# A helical minibinder against a fungal aminoglycoside phosphotransferase domain

The surface covered by the binder was a largely helical patch near the C-terminal end of the target sequence, where acidic side chains lay among exposed hydrophobic ones. The target was an aminoglycoside phosphotransferase domain-containing protein from Eurotiales, and the binder a 76-residue minibinder.

Target sequence: MDYIDGEPLDGCWGDLSDEQKLDIAKQTAQMIIEMQSIKLLEPGPIGGGPCRGRFFTHYSVGPFKDVSEFEGWFNHKPSPFKFTQFVLTHQDISPRNLILDRTGLVWLVDWADAGSYPPAFEAAALWSQSQFVDFNDMVLSLLPRYPLEEQQLDSIGYGLSIAALA

Starting binder: MKELLRRLLEAIYKIPNPEQRRRSAEYAREAMRTDDKAEISAIVTEMKLILWSVKDQGVKAGIFKWVRQVEWGLAA

The two are predicted to dock like this:
């Protein structure tokens, strides 16, 4: 595995200046915007196979044959999801997966959960994390937002988190 | 909306640093005095500049739980 000469942000975030923190959030937001410019036709990992990540539990689910089946995984409530686009999504953006190199550039690593998912998935995954909430909010403040989808995904993510602890 | 802002104000009172607490509470009370969603949004944006620098992670997490609820309510 190629190494990046730098430090994971989860080890240094608290020591950074406000200016450094904002710059890192801008770089992270720009990465997300660039990823979301990559439009994809079907949900799931780029190479195929079962979906992974926060909204699929730790057991992986799928693959799904079409968008309708993918929506069916989430739709157990009176207000069902309608997903109209899929974009390149990391699903696990957090300070532990961001390396700050010596020149001040930020590098995103650990693409294990990455794939094609609705744009709201990245935002929902970010803010559902309870650590580094200032980082999460700074990044989210710089992104297009999908409040209804994010709120629905938050409810699902919380429920799955509680079930995993049982 | 006013109930969500009241919850946010309660979370703000847990901020250990007295200047951060005082300034953030002033913003929350200002937001509660208007029904204009655009004014509330602008006030919350200014408040977040202070809230981002709160050092206590547990207090910060509790505060941003209510910030998120307020922001979702403003979008509805």

The binder approached with its third and fourth helices. Its K48, W52, K60 and F64 gathered around the target stretch from V133 to S141, while its R68, W72 and A75 reached toward the target's W127 and the segment from P147 to D154.

All structures and binding outcomes here were computed, and none was measured. Each design was made from, and compared with, the best one so far, called the reference.

## 1. A61→G/F64→V

Bearing A61→G/F64→V, the binder was predicted to bind less strongly. In helix 4, F64 had rested against the target's V133 and D137, while A61 only grazed S130 and V133. The variant had no reliable pose. Valine offers less surface than phenylalanine and glycine tends to loosen a helix, so either replacement could have been responsible.

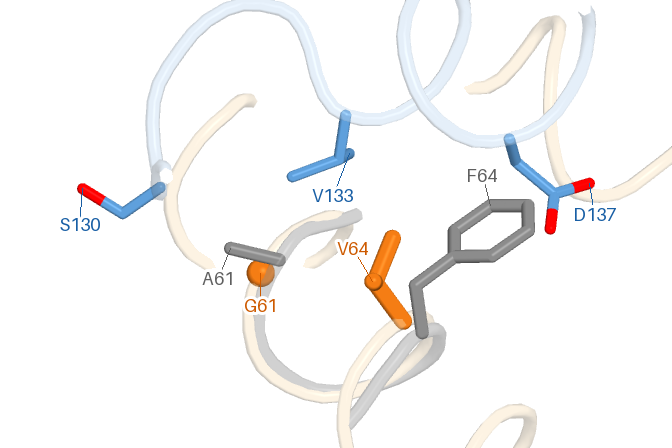
A61→G/F64→V laid onto the reference pose near target S130, V133 and D137, with old side chains gray, new ones orange and target residues blue. Throughout, dashed lines are the polar contacts of just the one model drawn; the text counts only contacts that most of the models share.

## 2. K60→R

The computed outcome of K60→R was a loss of binding. This helix 4 lysine had lain against the target's V133 and D134 and formed a salt bridge with the aspartate. Arginine kept the charge, yet could not be placed with confidence, suggesting that lysine's reach and slim shape mattered too.

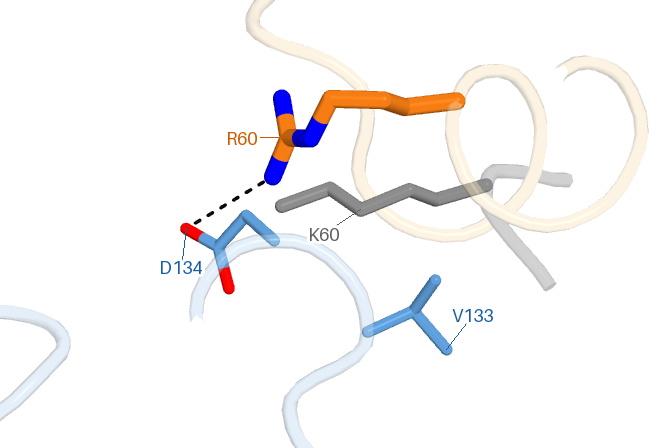
K60→R beside target V133 and D134.

## 3. W52→I/F64→K

The W52→I/F64→K variant lost predicted affinity, and its docking became uncertain. W52, in helix 3, had covered the target's D134 and M138 and hydrogen-bonded to D137. Isoleucine cannot make that bond, and lysine removed the ring that F64 had set against target V133. The two effects could not be separated.

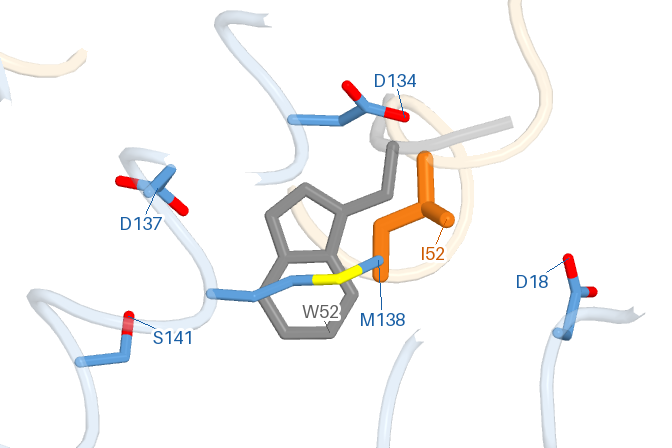
W52→I laid onto the reference pose near target D134, D137, M138 and S141.

## 4. R68→G

For R68→G, the calculation gave weaker binding. The helix 4 arginine had leaned on the target's W127 and paired with D137, though it also lay near the like charge of R145. No dependable pose emerged with glycine. Losing the packing and the salt bridge probably outweighed any relief from repulsion.

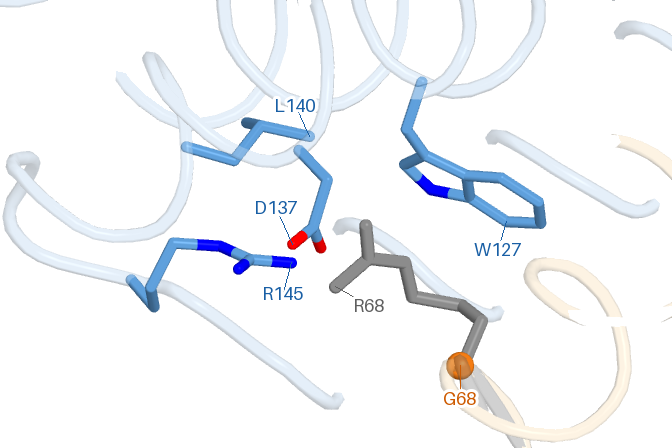
R68→G laid onto the reference pose among target W127, D137, L140 and R145.

## 5. K60→H

K60→H made for a worse binder in the prediction, with no well-defined placement. Histidine is shorter than lysine and mostly uncharged at neutral pH, so it would be a poor partner for the target's D134. With the arginine result, this suggested that the site needed both the charge and the geometry of lysine.

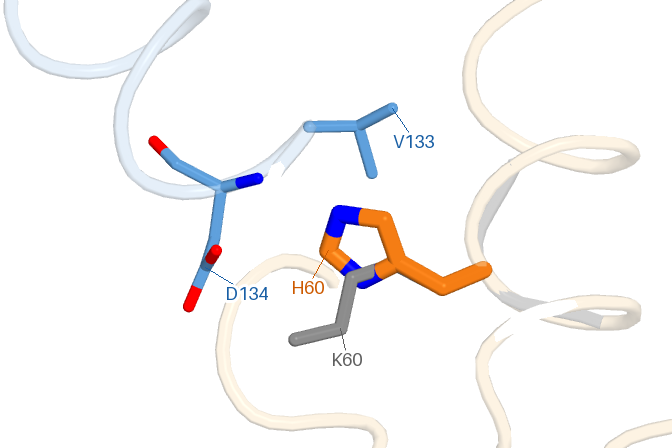
K60→H laid onto the reference pose beside target V133 and D134.

## 6. R68→W

Compared with the reference, R68→W produced looser modelled binding and left the pose unresolved. An indole might in principle pack against the target's W127, but it cannot form the salt bridge with D137. Since neither glycine nor tryptophan served, I would infer that the position called for a long, positively charged side chain.

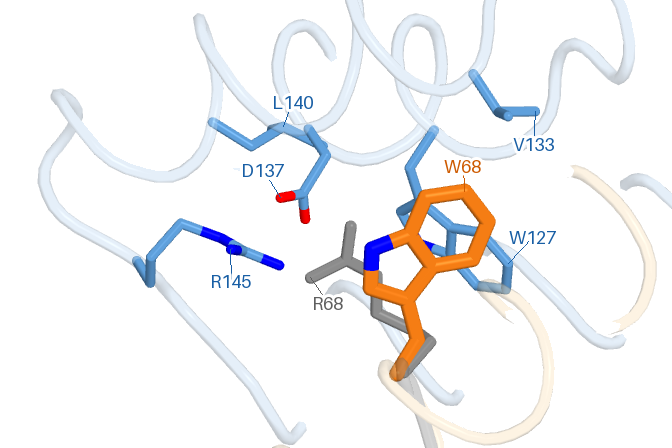
R68→W laid onto the reference pose near target W127, D137 and R145.

## 7. K48→R

With K48→R, the binder was expected to bind with about the same strength. In helix 3, arginine preserved the lysine's packing and salt bridge with the target's D137 but gave up its hydrogen bond to S141. Elsewhere, binder E71 moved from an unfavorable position near target D137 into a salt bridge with R145, while binder W72 lost touch with target W127. These changes may have cancelled, and the replacement was not kept.

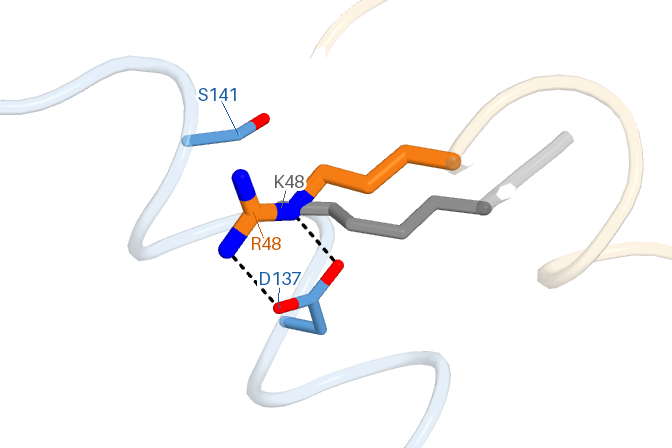
K48→R beside target D137 and S141.

## 8. E46→R

The outcome of E46→R was no real change in predicted binding. Neither side chain at this helix 3 position made a lasting contact with the target. Added positive charge apparently did little without an acidic partner in reach, and the starting binder remained the reference.

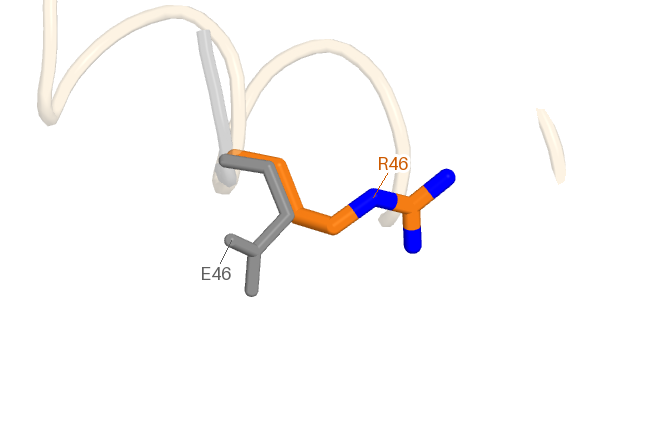
E46→R, with no target residue close enough to be drawn.

## 9. F64→Y

The F64→Y variant showed a drop in computed affinity and could not be docked convincingly. Only a hydroxyl had been added to the ring that lay on the target's V133 and D137. The fit may have left no room for that group, or buried it without a suitable hydrogen-bonding partner.

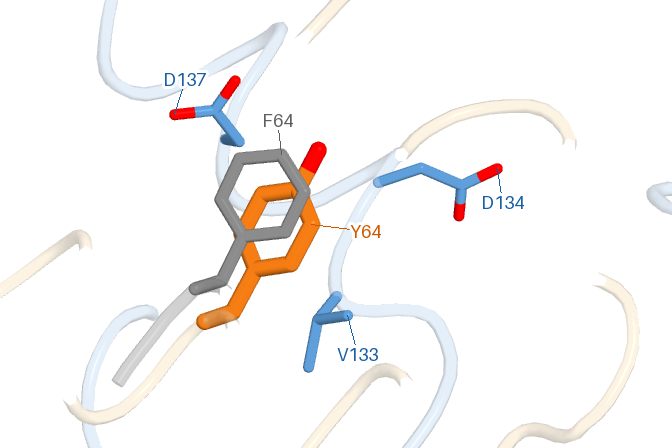
F64→Y near target V133, D134 and D137.

## 10. K55→R

Weaker binding was computed for K55→R, again without a trustworthy pose. K55 sat in the loop between the binder's third and fourth helices and had no persistent contact with the target, so the contacts did not explain this result.

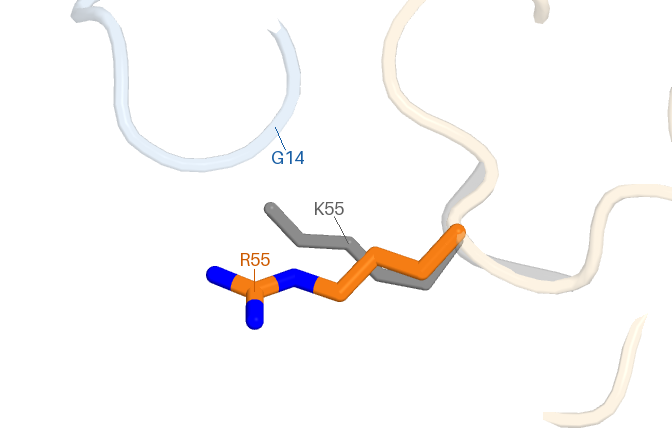
K55→R laid onto the reference pose near target G14.

## 11. Q57→N/Q69→R

Q57→N/Q69→R made for a far better binder by prediction. Neither helix 4 glutamine had engaged the target steadily. N57 now brushed the target's S130, Q131, F132 and V133, and R69 formed a salt bridge with D154.

The pair thus added contacts at opposite ends of the patch, a short polar side chain beside a loop and a positive one facing a carboxylate. That may have steadied the helix on the target, although neither replacement was tested alone. Both were carried forward in the new reference.

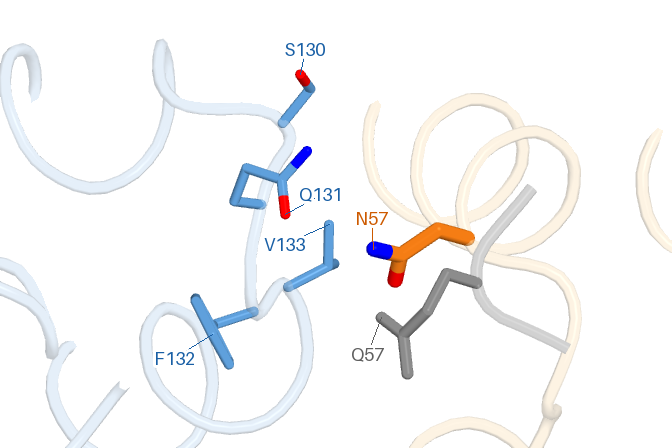
Q57→N beside target S130, Q131, F132 and V133.

## 12. K48→H/W52→P

Against the new reference, K48→H/W52→P produced much looser predicted binding, with no credible pose. K48 had paired with the target's D137 and hydrogen-bonded to S141, while W52 had covered D134 and M138 and also bonded to D137. Histidine lacks a dependable charge, and proline both removes the indole and disrupts helices. Either could have undone the grip of helix 3.

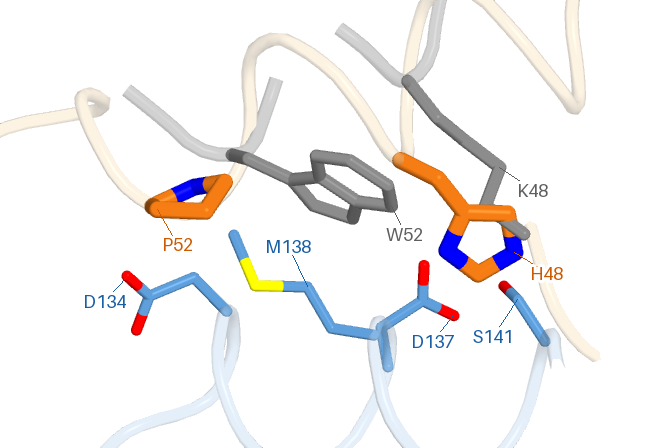
K48→H/W52→P laid onto the reference pose near target D134, D137, M138 and S141.

## 13. R69→Y

Bearing R69→Y, the binder was modelled as binding far less strongly, and its position became uncertain. Tyrosine could not reproduce the arginine's salt bridge to the target's D154. This supported a role for positive charge here, although the bulky ring may have carried a cost of its own.

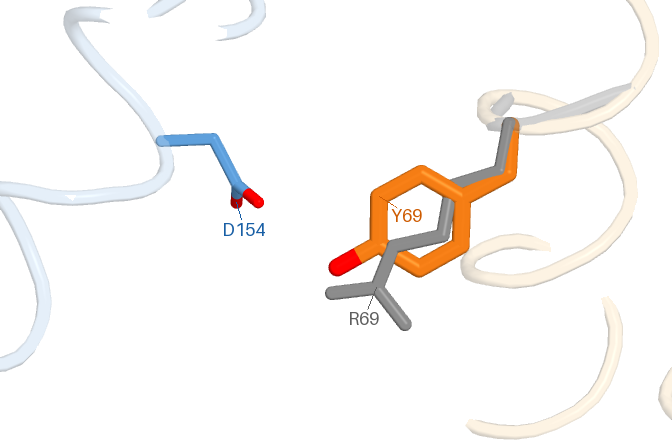
R69→Y laid onto the reference pose beside target D154.

## 14. F64→Y

The outcome of F64→Y, now made alongside N57 and R69, was a large loss of predicted binding. Phenylalanine had still been seated on the target's V133 and D137, and tyrosine again gave no secure pose. The added contacts elsewhere evidently did not make the hydroxyl tolerable.

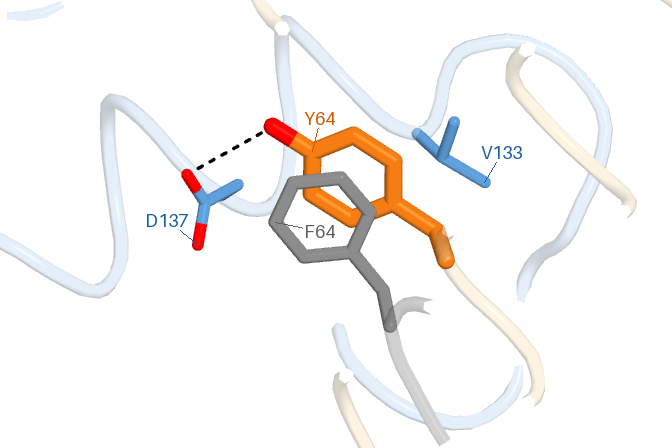
F64→Y beside target V133 and D137.

## 15. K60→Q/F64→Q

The K60→Q/F64→Q variant fell steeply in predicted affinity and had no settled binding mode. Both original side chains had packed against the target's V133, with K60 also pairing with D134. The glutamines removed a charge and a hydrophobic ring together. The result agreed with the earlier sensitivity of both positions, without showing which mattered more.

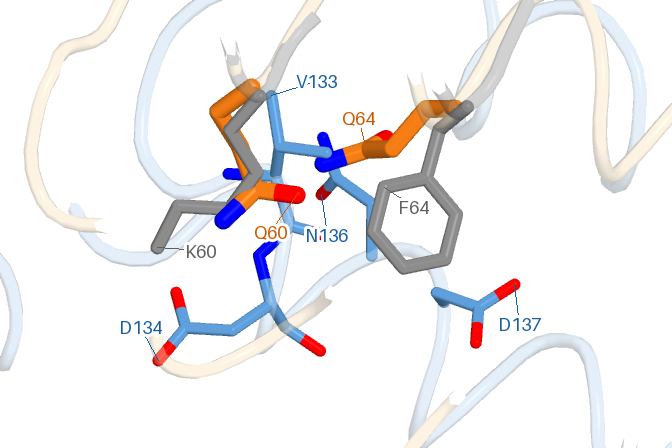
K60→Q/F64→Q laid onto the reference pose near target V133, D134 and D137.

## 16. R69→L/W72→F

For R69→L/W72→F, the computed binding was much weaker. W72 had spread from helix 4 across the target's W127, P147, E150, Q151 and D154, and in this reference it hydrogen-bonded to E150. Phenylalanine is smaller and lacks the indole NH, while leucine cannot replace the R69 salt bridge to target D154. No firm pose was found. Because changing R69 alone had already been costly, the loss could not be assigned to W72.

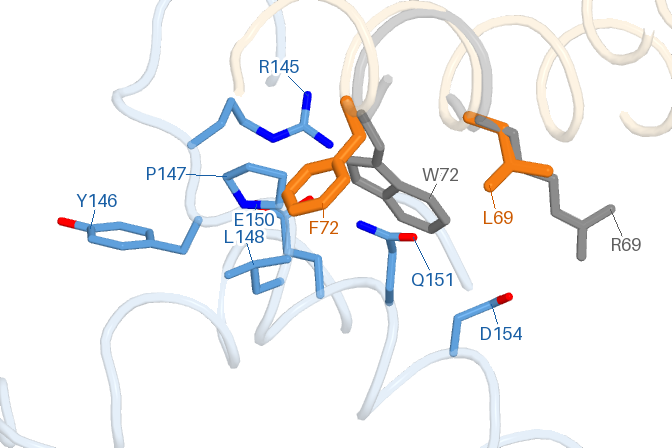
R69→L/W72→F laid onto the reference pose near target P147, E150, Q151 and D154.

## 17. A75→M

A75→M made for a better binder in the model. Near the end of helix 4, alanine had touched only the target's P147, whereas methionine kept that contact and extended to R145. Its flexible, nonpolar side chain suits a proline ring and the aliphatic stem of an arginine, so the extra packing probably accounted for the gain. This design became the reference.

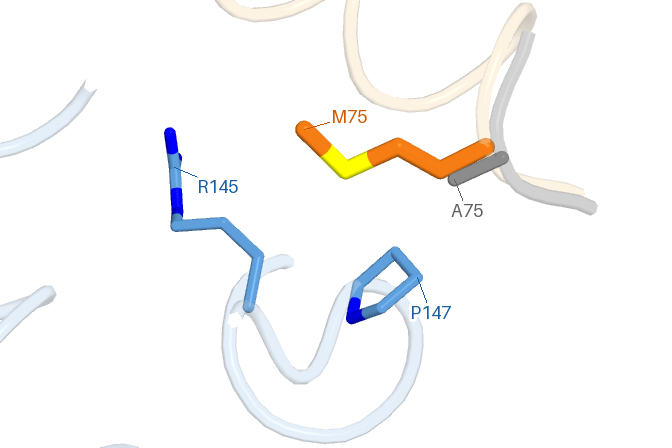
A75→M beside target R145 and P147.

## 18. W52→Y

Relative to that reference, W52→Y produced far looser binding in the prediction. Tyrosine still hydrogen-bonded to the target's D137, but packed on V133, D134 and D137 and left behind M138, which tryptophan had covered.

The binder shifted. Its R68 gained a salt bridge to target D137 and a hydrogen bond to the W127 backbone, and its E71 came to rest on W127. Meanwhile, binder K48 lost its bond to target S141, N57 its bond to the S130 backbone, and K60 its packing on V133. An aromatic hydrogen-bond donor was apparently not enough, and the larger indole may have held the binder in register.

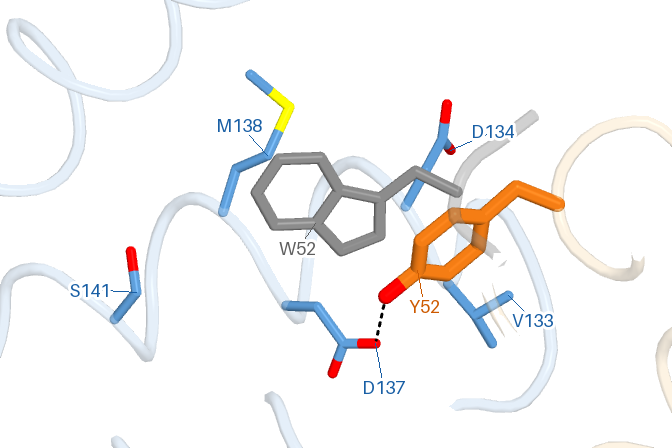
W52→Y among target V133, D134, D137, M138 and S141.

## What this target wants from a binder

The best design overall was design 17, carrying Q57→N/Q69→R/A75→M. It was predicted to bind far better than the starting binder, with a confidently modelled interface.

Final binder: MKELLRRLLEAIYKIPNPEQRRRSAEYAREAMRTDDKAEISAIVTEMKLILWSVKDNGVKAGIFKWVRRVEWGLMA

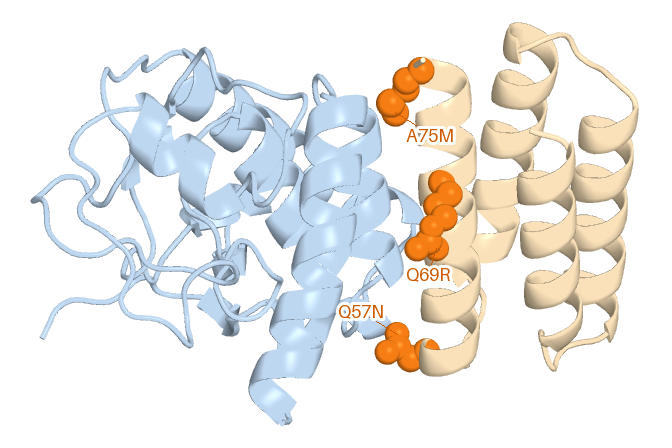
The final complex, with the target pale blue, the binder pale orange and the side chains changed from the start shown as orange spheres.

The predictions favored positive side chains placed directly against the target's aspartates. Binder position 48 accepted lysine or arginine opposite D137, whereas position 60 preferred lysine opposite D134. Arginine was favored at both 68 and 69. In the final model it was R68 that paired with target D154 while packing on W127, so the salt bridge seen earlier from R69 should not be regarded as fixed.

Among those charges, the models favored large rings on the binder: tryptophan at 52 over target M138 and bonded to D137, and phenylalanine at 64 on V133. Binder W72 made broad contact around target P147 and E150, though its contribution was never isolated. At the edges, asparagine at 57 bonded to the target's S130 backbone, and methionine at 75 covered R145 and P147.

The predictions argued against removing the charge at binder positions 60, 68 or 69, and adding charge away from the interface, at 46, brought no benefit. They also cautioned against trusting conservative replacements, since K60→R, F64→Y and W52→Y all lowered computed binding, as did K55→R outside the contact surface.